The target was the small ribosomal subunit protein eS24 from a DPANN group archaeon, possibly just one domain of it. The site lay along an exposed strand near its N terminus, a neighboring helix, and the loop following that helix.

Here is the target sequence: MTKLDIEITKQEENKLFGRREISGEISHFGSPTPKRVDLREILAAKLNTDKSLVSIRTIHSTFGGKTKFVAMVYDSQEMLSKFEPKFVVKRHPAEVKTEVATEEVKAE

And here is the starting binder, a nanobody, numbered sequentially like the target rather than by an antibody scheme: QVQLQESGGGLVQPGGSLRLSCAASGDISSIEDVGWYRQSPGKQRELVATILLRLNGVHVYSVKGRFTISRENAKNAWYLQMNSLKPEDTGVYYCHARLRGYRFSWGQGTQVTVSS

Predicted complex (target, then binder):
Amino acid sequence: MTKLDIEITKQEENKLFGRREISGEISHFGSPTPKRVDLREILAAKLNTDKSLVSIRTIHSTFGGKTKFVAMVYDSQEMLSKFEPKFVVKRHPAEVKTEVATEEVKAE
Amino acid sequence: QVQLQESGGGLVQPGGSLRLSCAASGDISSIEDVGWYRQSPGKQRELVATILLRLNGVHVYSVKGRFTISRENAKNAWYLQMNSLKPEDTGVYYCHARLRGYRFSWGQGTQVTVSS
């Protein structure tokens, strides 16, 4: 089984943009660096929030099986849509729509 | 419509161990992730450990080295083994399931108190 540890190393609230600005680290010894889609899910679980409100800004691996990340976690979809740069948003959305479409086909 | 029931909480001395259990019933096939959260006095509910079934069962921990999550597929149950308990582990522990369609189910919570 793949095992990961997640730690939030810095968290700041930005009330102007309605978001939390998160820095953190994944320890993933023996496993590949988490993909952006996977890290989004992991961070949503860590913060007990909807992954649609989580935007991953940066991901970079360091030695020792660790990956550092920076993310923005919004209060609402409206705030994310308003303030998150569109090039960052383009990196995140496809997996949710693909999953829903797959579910519909299987129900046939 | 998934119902979750915790058991195994209680009072324990520092350095001790507890094993929490969560039993699930209802629409089991809708479960995508399972886990444990806790709420300490004066703090928000926080992740302890989860198994992300959607990510090939990856185990994710927020408490380093002392807790182990496990799952029994045949019983629709998952567990949290808590070792080397410290007073800061005191709180209400909730089992949690993420369901298809971004829905969640929570247990009622079980109290864990670590005190001499």

Every structure and binding outcome here came from computer prediction, not from measurement.

At the start, binder His59 and Tyr61 paired backbone to backbone with target Thr2, Leu4 and Ile6. Binder Leu52 and Val60 covered target Ile42 on the helix, while binder Arg54 and Arg98 formed salt bridges with target Glu41. Each design was built on the best one so far, which I'll call the baseline.

We begin with Arg54Lys + Leu55Tyr + Tyr102Asn, which was predicted to impair binding severely. The old side chains had contacted target Glu41, Asp38 and Lys51, respectively. The variant could not be placed reliably on the target, so there were no new contacts to tell us which mutation mattered.

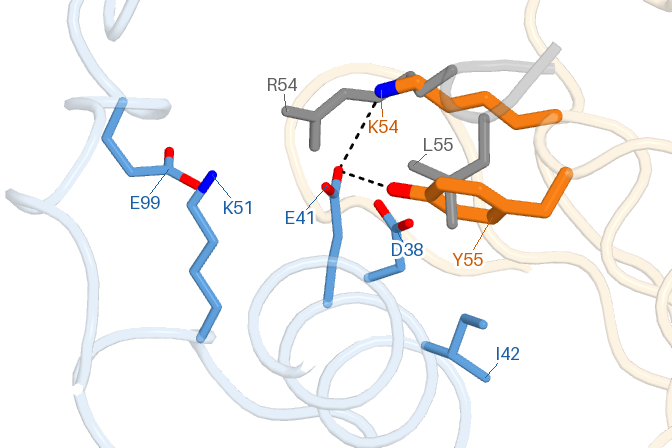
Leu55Tyr and Arg54Lys near target Asp38, Glu41 and Lys51, with old side chains in gray, new ones in orange and target residues in blue. Each close-up shows one of several predicted models, with close polar atoms joined by dashes; the text goes by what most predictions agree on, which may be fewer bonds.

For predicted binding, Glu32Leu + Gly57Glu + Tyr102Asn was detrimental. In CDR3, Asn102 traded the tyrosine's contact with target Lys51 for a hydrogen bond to target Asp50. Binder position 32 stayed off the interface, and Glu57 only grazed the target's N terminus. These contacts did not explain the decline.

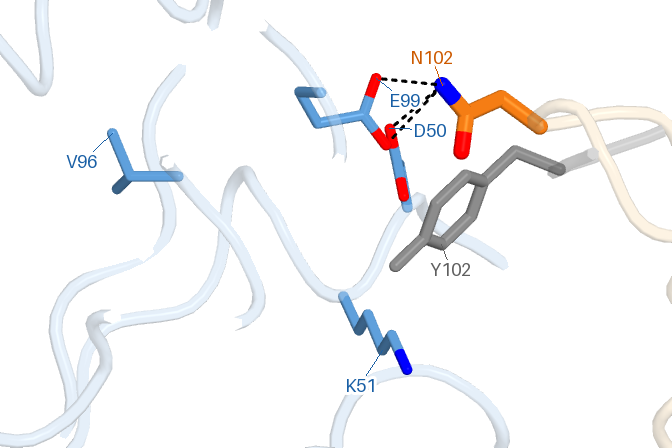
Tyr102Asn beside target Asp50 and Lys51.

With Val58Leu + Tyr102Asn, the binder ranked above the baseline in predicted binding, and it took over that role. In CDR2, valine had touched target Thr2 and Leu4; the longer leucine also reached Lys3 and Ile42, plausibly filling the hydrophobic space between strand and helix. Asn102 again hydrogen-bonded to target Asp50, although binder Arg98 lost its salt bridge. The two mutations shared the credit.

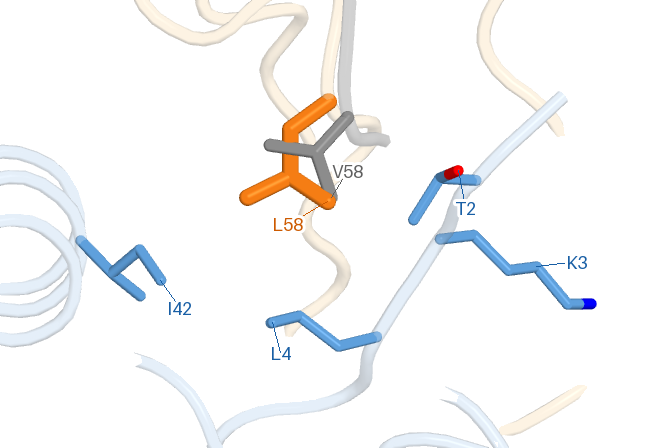
Val58Leu among target Thr2, Lys3, Leu4 and Ile42.

On adding Asp33Asn + Gly57Glu + Gly101Tyr, predicted binding improved, and all three were carried forward. Asp33, in CDR1, had sat close to target Glu41, so a neutral amide may have relieved repulsion. Glu57 remained peripheral and Tyr101 made no lasting contact, while binder Arg98 gained a hydrogen bond to target Asn48. No mutation was tested alone.

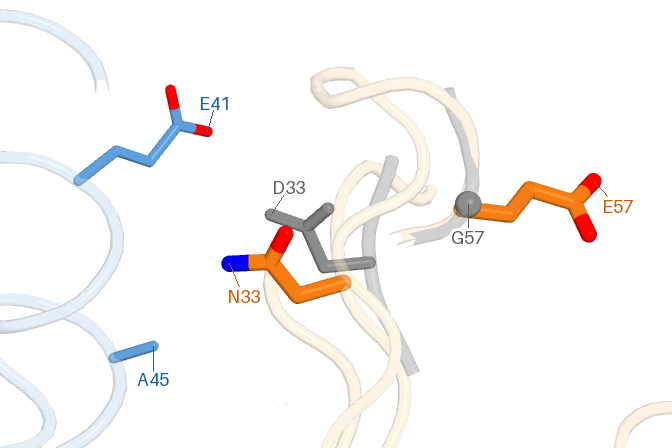
Gly57Glu and Asp33Asn, shown with target Glu41 and Ala45.

The modelled binding of Arg54Gly + Leu55Phe + His59Arg fell far short of the baseline. Phe55 extended its contacts to target Val37, and Arg59 preserved the strand pairing. But Gly54 gave up the salt bridge to target Glu41, and binder His96 and Arg98 lost hydrogen bonds to target Asn48. Those polar losses may have outweighed the added packing.

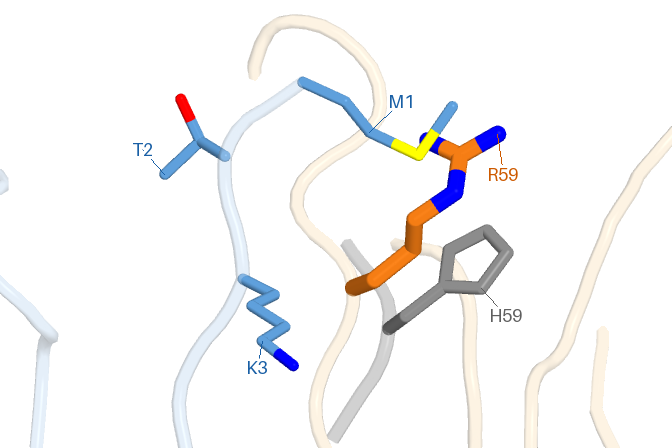
His59Arg alongside target Met1, Thr2 and Lys3.

Leu52Tyr + Arg98Lys, placed in the baseline, seemed strongly unfavorable to predicted binding. Leu52 had rested against target Glu41 and Ile42, and Arg98 had hydrogen-bonded to target Asn48. No dependable binding geometry emerged; perhaps the aromatic ring crowded the helix.

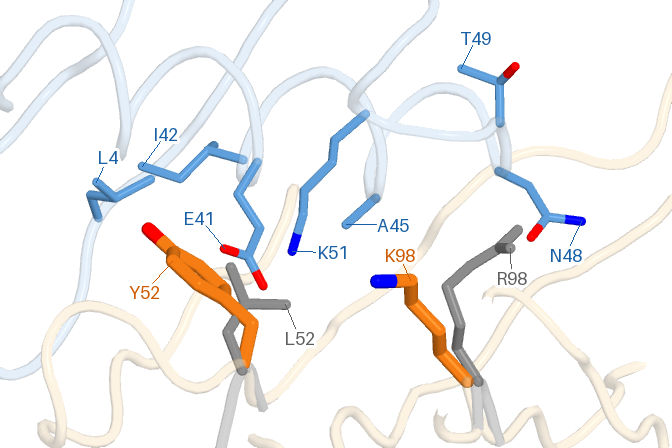
Leu52Tyr and Arg98Lys, laid onto the earlier pose, near target Glu41, Ile42 and Asn48.

Val34Met + Leu55Arg + Leu58Ile made little difference to predicted binding, so the baseline stayed. The binder shifted: Ile58 kept target Leu4 but exchanged Thr2, Lys3 and Ile42 for Asp38, Arg55 lost the leucine's helix contacts, and position 34 remained uninvolved. New salt bridges, from binder Glu32 to target Lys51 and binder Arg54 to target Asp38, may have compensated.

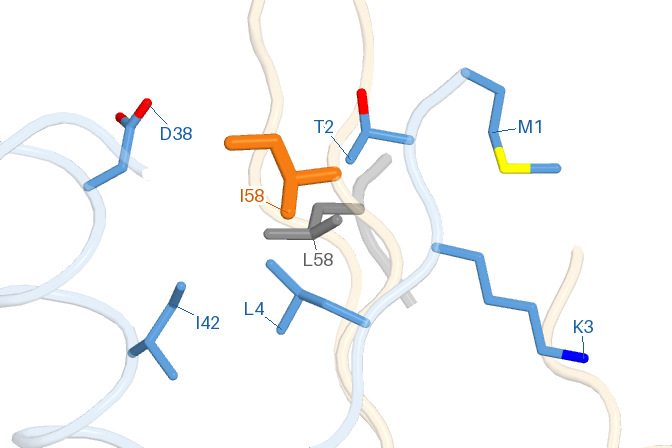
Leu58Ile with target Leu4, Asp38 and Ile42.

Asn33Asp + Leu52Phe + His59Lys was expected to be highly detrimental to binding. It restored an acid near target Glu41, enlarged the side chain against target Ile42, and put a positive charge where histidine had touched target Lys3. Any of these could have hurt, and the complex was too uncertain to separate them.

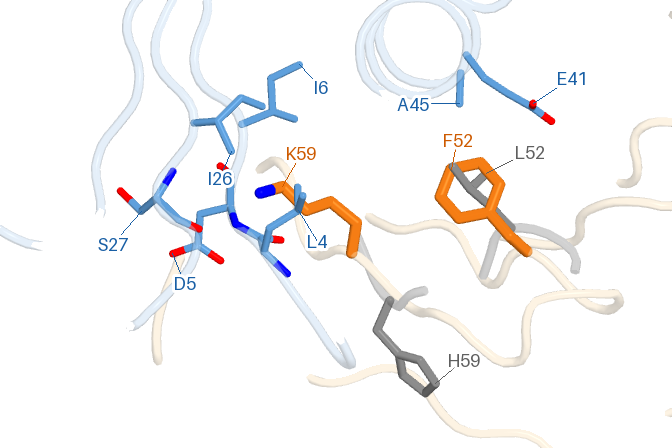
His59Lys and Leu52Phe, laid onto the earlier pose, near target Leu4, Asp5 and Glu41.

With Leu55Gln + Glu57Phe + Leu58Ala, the binder ranked far below the baseline in modelled binding. Leu55 had lain against target Asp38 and Glu41, and Glu57 had just brushed target Thr2. Alanine at 58 may have left a cavity between target Leu4 and Ile42, though no trustworthy pose was available to confirm it.

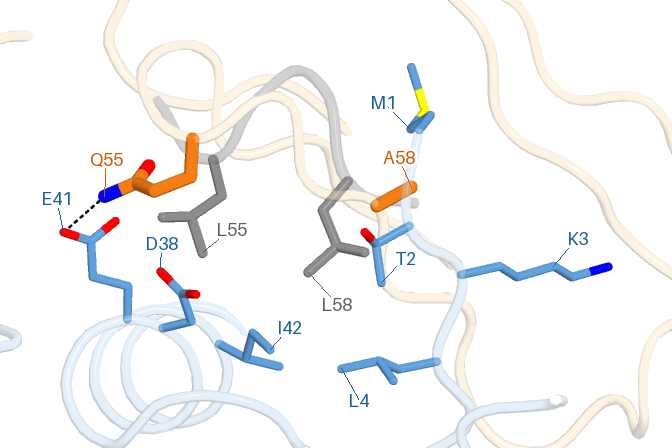
Leu58Ala and Leu55Gln near target Leu4, Asp38, Glu41 and Ile42.

As for Leu55Arg + Glu57Gly, computed binding was essentially unaffected, and neither was kept. This time Arg55 lay along target Val37, Asp38 and Glu41, forming a salt bridge with the last, while position 57 stayed marginal. Nearby target Lys51 may have offset the gain by repulsion, and binder Leu58 and Val60 lost some strand contacts.

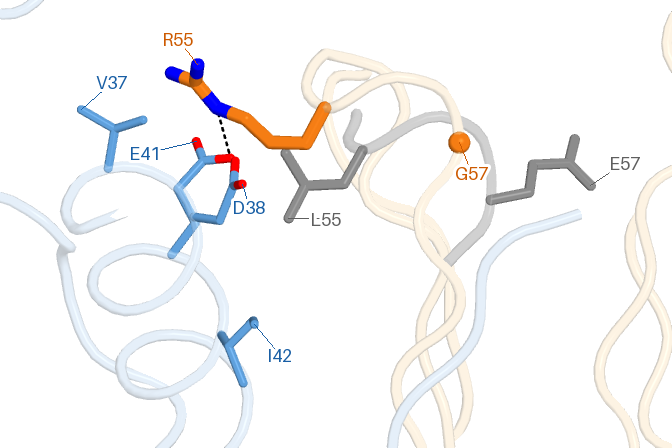
Leu55Arg and Glu57Gly, shown with target Val37, Asp38 and Glu41.

The Leu52Lys + Arg54Glu + Asn102Asp variant badly underperformed the baseline in predicted binding, and found no convincing position on the target. It put a charge where leucine had covered target Ile42, and acids where the binder had met target Glu41 and Asp50. Charge burial and repulsion were both plausible causes.

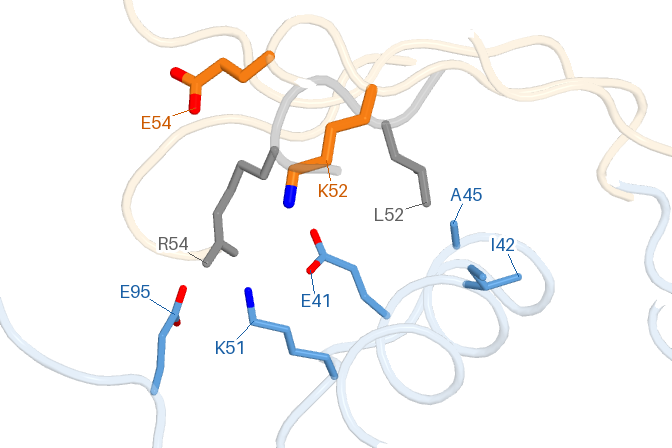
Leu52Lys and Arg54Glu, laid onto the earlier pose, near target Glu41, Ile42 and Lys51.

Leu52Thr + Arg54Tyr + Glu57Arg appeared, in the model, very unfavorable to binding. Threonine offered less hydrophobic surface to target Ile42, tyrosine could not replace the salt bridge to target Glu41, and position 57 had hardly participated. With the docking unresolved, these remained possible explanations only.

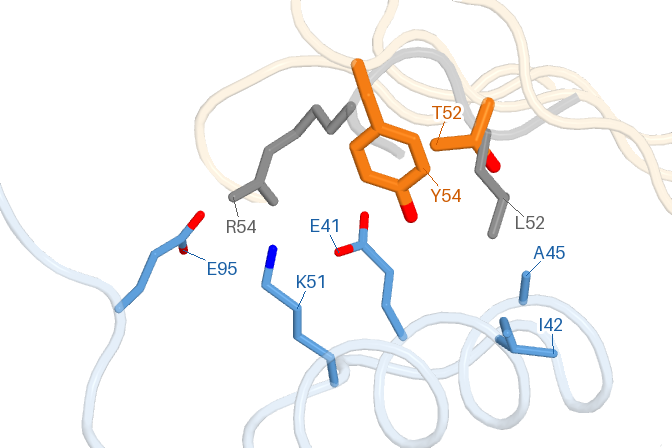
Arg54Tyr and Leu52Thr, laid onto the earlier pose, near target Glu41, Ile42 and Ala45.

Arg54Lys + Leu55Arg + Phe104Gln was predicted to improve binding, and this became the baseline. Lys54 withdrew from the interface, and Arg55 took over the salt bridge to target Glu41 while touching Val37. Neither now sat near target Lys51. Gln104 hydrogen-bonded to target Asn48, where phenylalanine had made no stable contact. Since Leu55Arg had been neutral in other company, the combination seemed to matter.

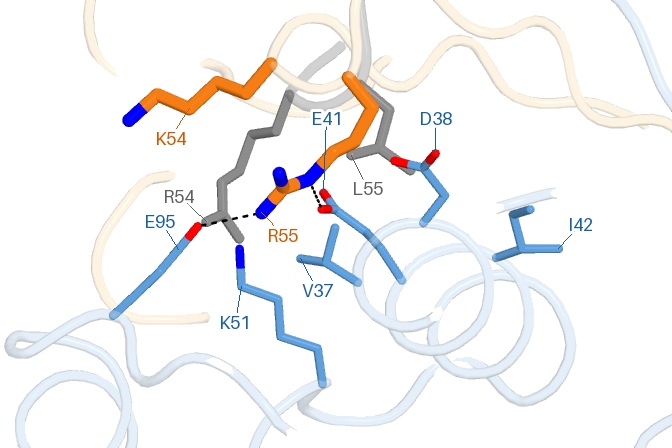
Leu55Arg and Arg54Lys with target Val37, Glu41 and Lys51.

For modelled binding, Ile28Leu + Leu58Ile + Gln104Asn was neutral and was not adopted. Ile58 again left target Ile42 for Asp38, the shorter Asn104 lost target Asn48, and position 28 stayed out of contact. Salt bridges from binder Glu32 to target Lys51 and binder Lys54 to target Asp38 perhaps balanced the losses.

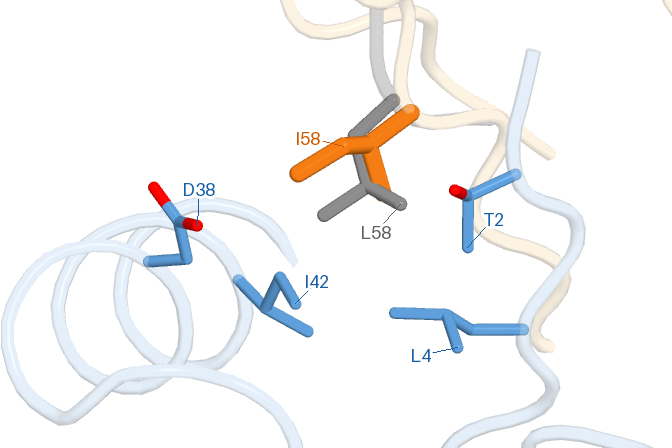
Leu58Ile among target Thr2, Leu4, Asp38 and Ile42.

With Leu58Val + Arg98Gln + Asn102Arg, the binder was predicted to rank below the baseline. Arg102 replaced the hydrogen bond to target Asp50 with a salt bridge, but Val58 no longer reached target Ile42, and binder positions 98 and 104 both let go of target Asn48. The new charge pairing apparently did not make up for that.

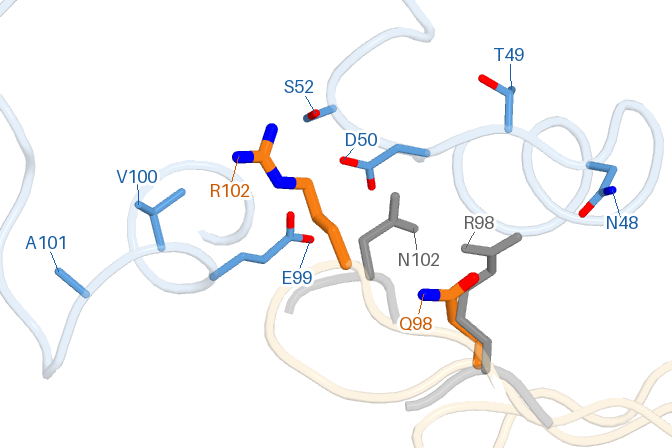
Asn102Arg and Arg98Gln beside target Asn48, Thr49 and Asp50.

When it came to Leu52Tyr + Arg103Tyr, predicted binding suffered greatly, and the model could not settle on a complex. Arg103 had made no persistent target contact, whereas Leu52 had lain against target Glu41 and Ile42. That made bulk at position 52 the likelier cause.

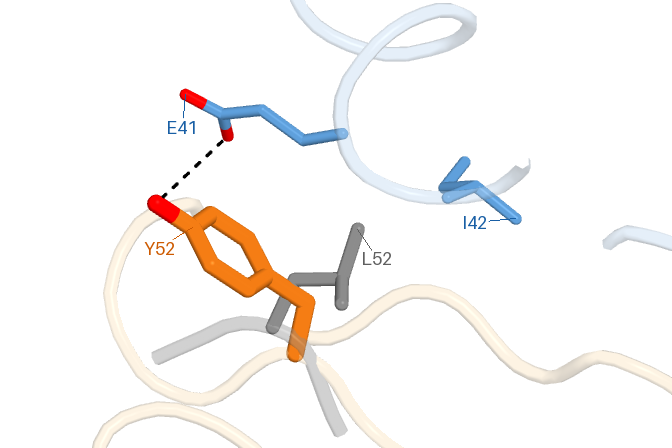
Leu52Tyr next to target Glu41 and Ile42.

The computed binding of Arg55Lys + Arg98Thr + Asn102Ser trailed the baseline by a wide margin. Lys55 lost target Val37 and Glu41, Thr98 lost Asn48, and Ser102 only skimmed Asp50. The binder moved, also breaking the salt bridge from its Lys64 to target Glu7. Shortening these side chains together may have removed too many anchors.

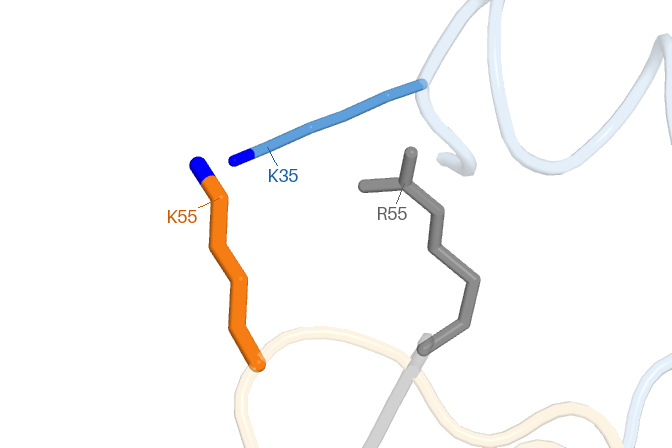
Arg55Lys with target Lys35, the old binder laid onto the new pose.

Tyr101Phe + Asn102Pro + Arg103Val seemed unfavorable to predicted binding. Phe101 gained contact with target Asp50, but proline could not donate the hydrogen bond that Asn102 had made there. Position 103 remained uninvolved. Binder Gln104 also lost target Asn48, perhaps because proline reshaped CDR3.

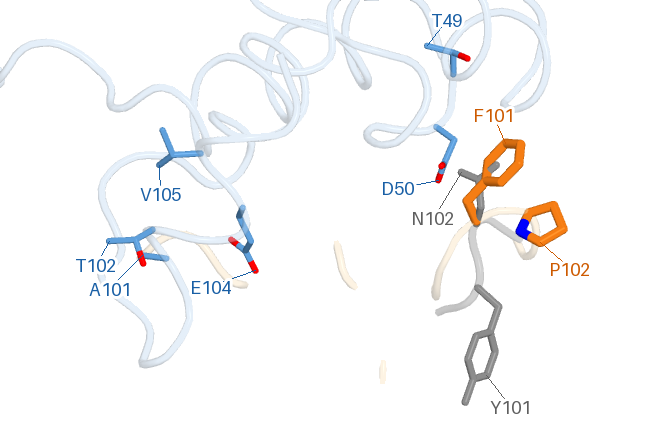
Tyr101Phe and Asn102Pro near target Thr49 and Asp50.

Glu32Lys + Gln104Asn was predicted to impair binding. Asn104 again failed to hold target Asn48, and binder Leu52 came away from the helix, despite new salt bridges from binder Lys54 to target Asp38 and Glu41. Position 32 had no steady contact before or after. However, when Asn104 appeared in a neutral design, Glu32 had paired with target Lys51, a compensation lysine could not offer.

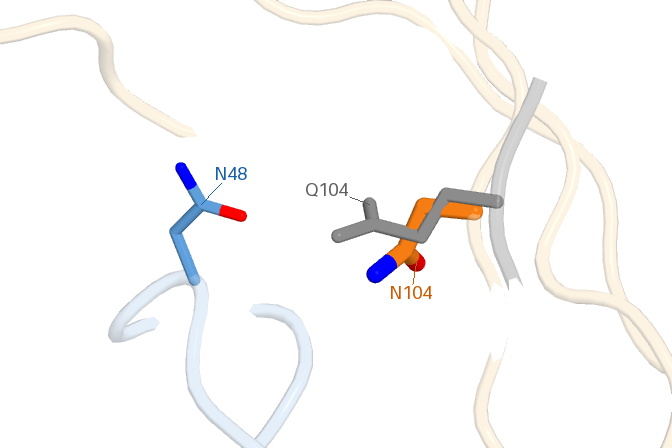
Gln104Asn beside target Asn48.

The best design overall, then, carried Asp33Asn + Arg54Lys + Leu55Arg + Gly57Glu + Val58Leu + Gly101Tyr + Tyr102Asn + Phe104Gln. Its predicted binding was far better than the starting nanobody's, with a confidently modelled interface.

Here is its sequence: QVQLQESGGGLVQPGGSLRLSCAASGDISSIENVGWYRQSPGKQRELVATILLKRNELHVYSVKGRFTISRENAKNAWYLQMNSLKPEDTGVYYCHARLRYNRQSWGQGTQVTVSS

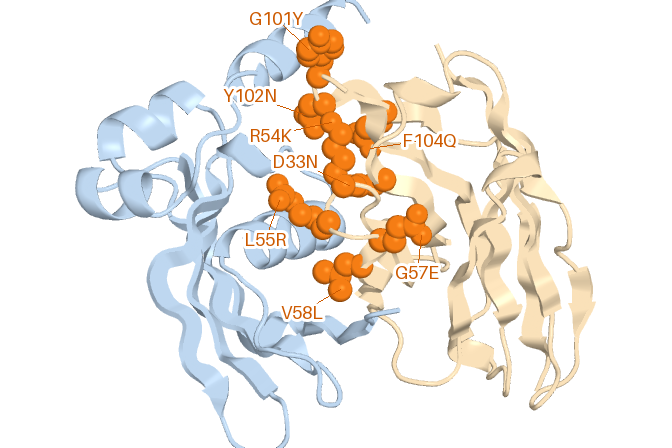
The whole final complex, with the target in pale blue, the binder in pale orange and side chains that differ from the start as orange spheres.

So what did this target want? The predictions favored backbone pairing from binder His59 and Tyr61 to the target's edge strand, beside a hydrophobic patch where binder Leu52, Leu58 and Val60 covered target Ile42. Every design that replaced Leu52 fared far worse, though always with other mutations present. At 58, isoleucine was tolerated, while smaller residues appeared in poorer designs.

Around that patch, the predictions favored complementary polar groups: binder Arg55 for target Glu41, a neutral residue at binder position 33, long hydrogen-bond donors at 98 and 104 for target Asn48, and Asn102 for target Asp50. The framework contributed too, with binder Tyr37, Leu47 and Ser62 holding target Ala45 and Lys46, and binder Lys64 pairing with target Glu7.

The changes to avoid, on these predictions, were aromatic or polar replacements for Leu52, acids facing target Glu41, and shortening several polar anchors at once. Because the mutations came in groups, the evidence was firmer for those combinations than for any single residue.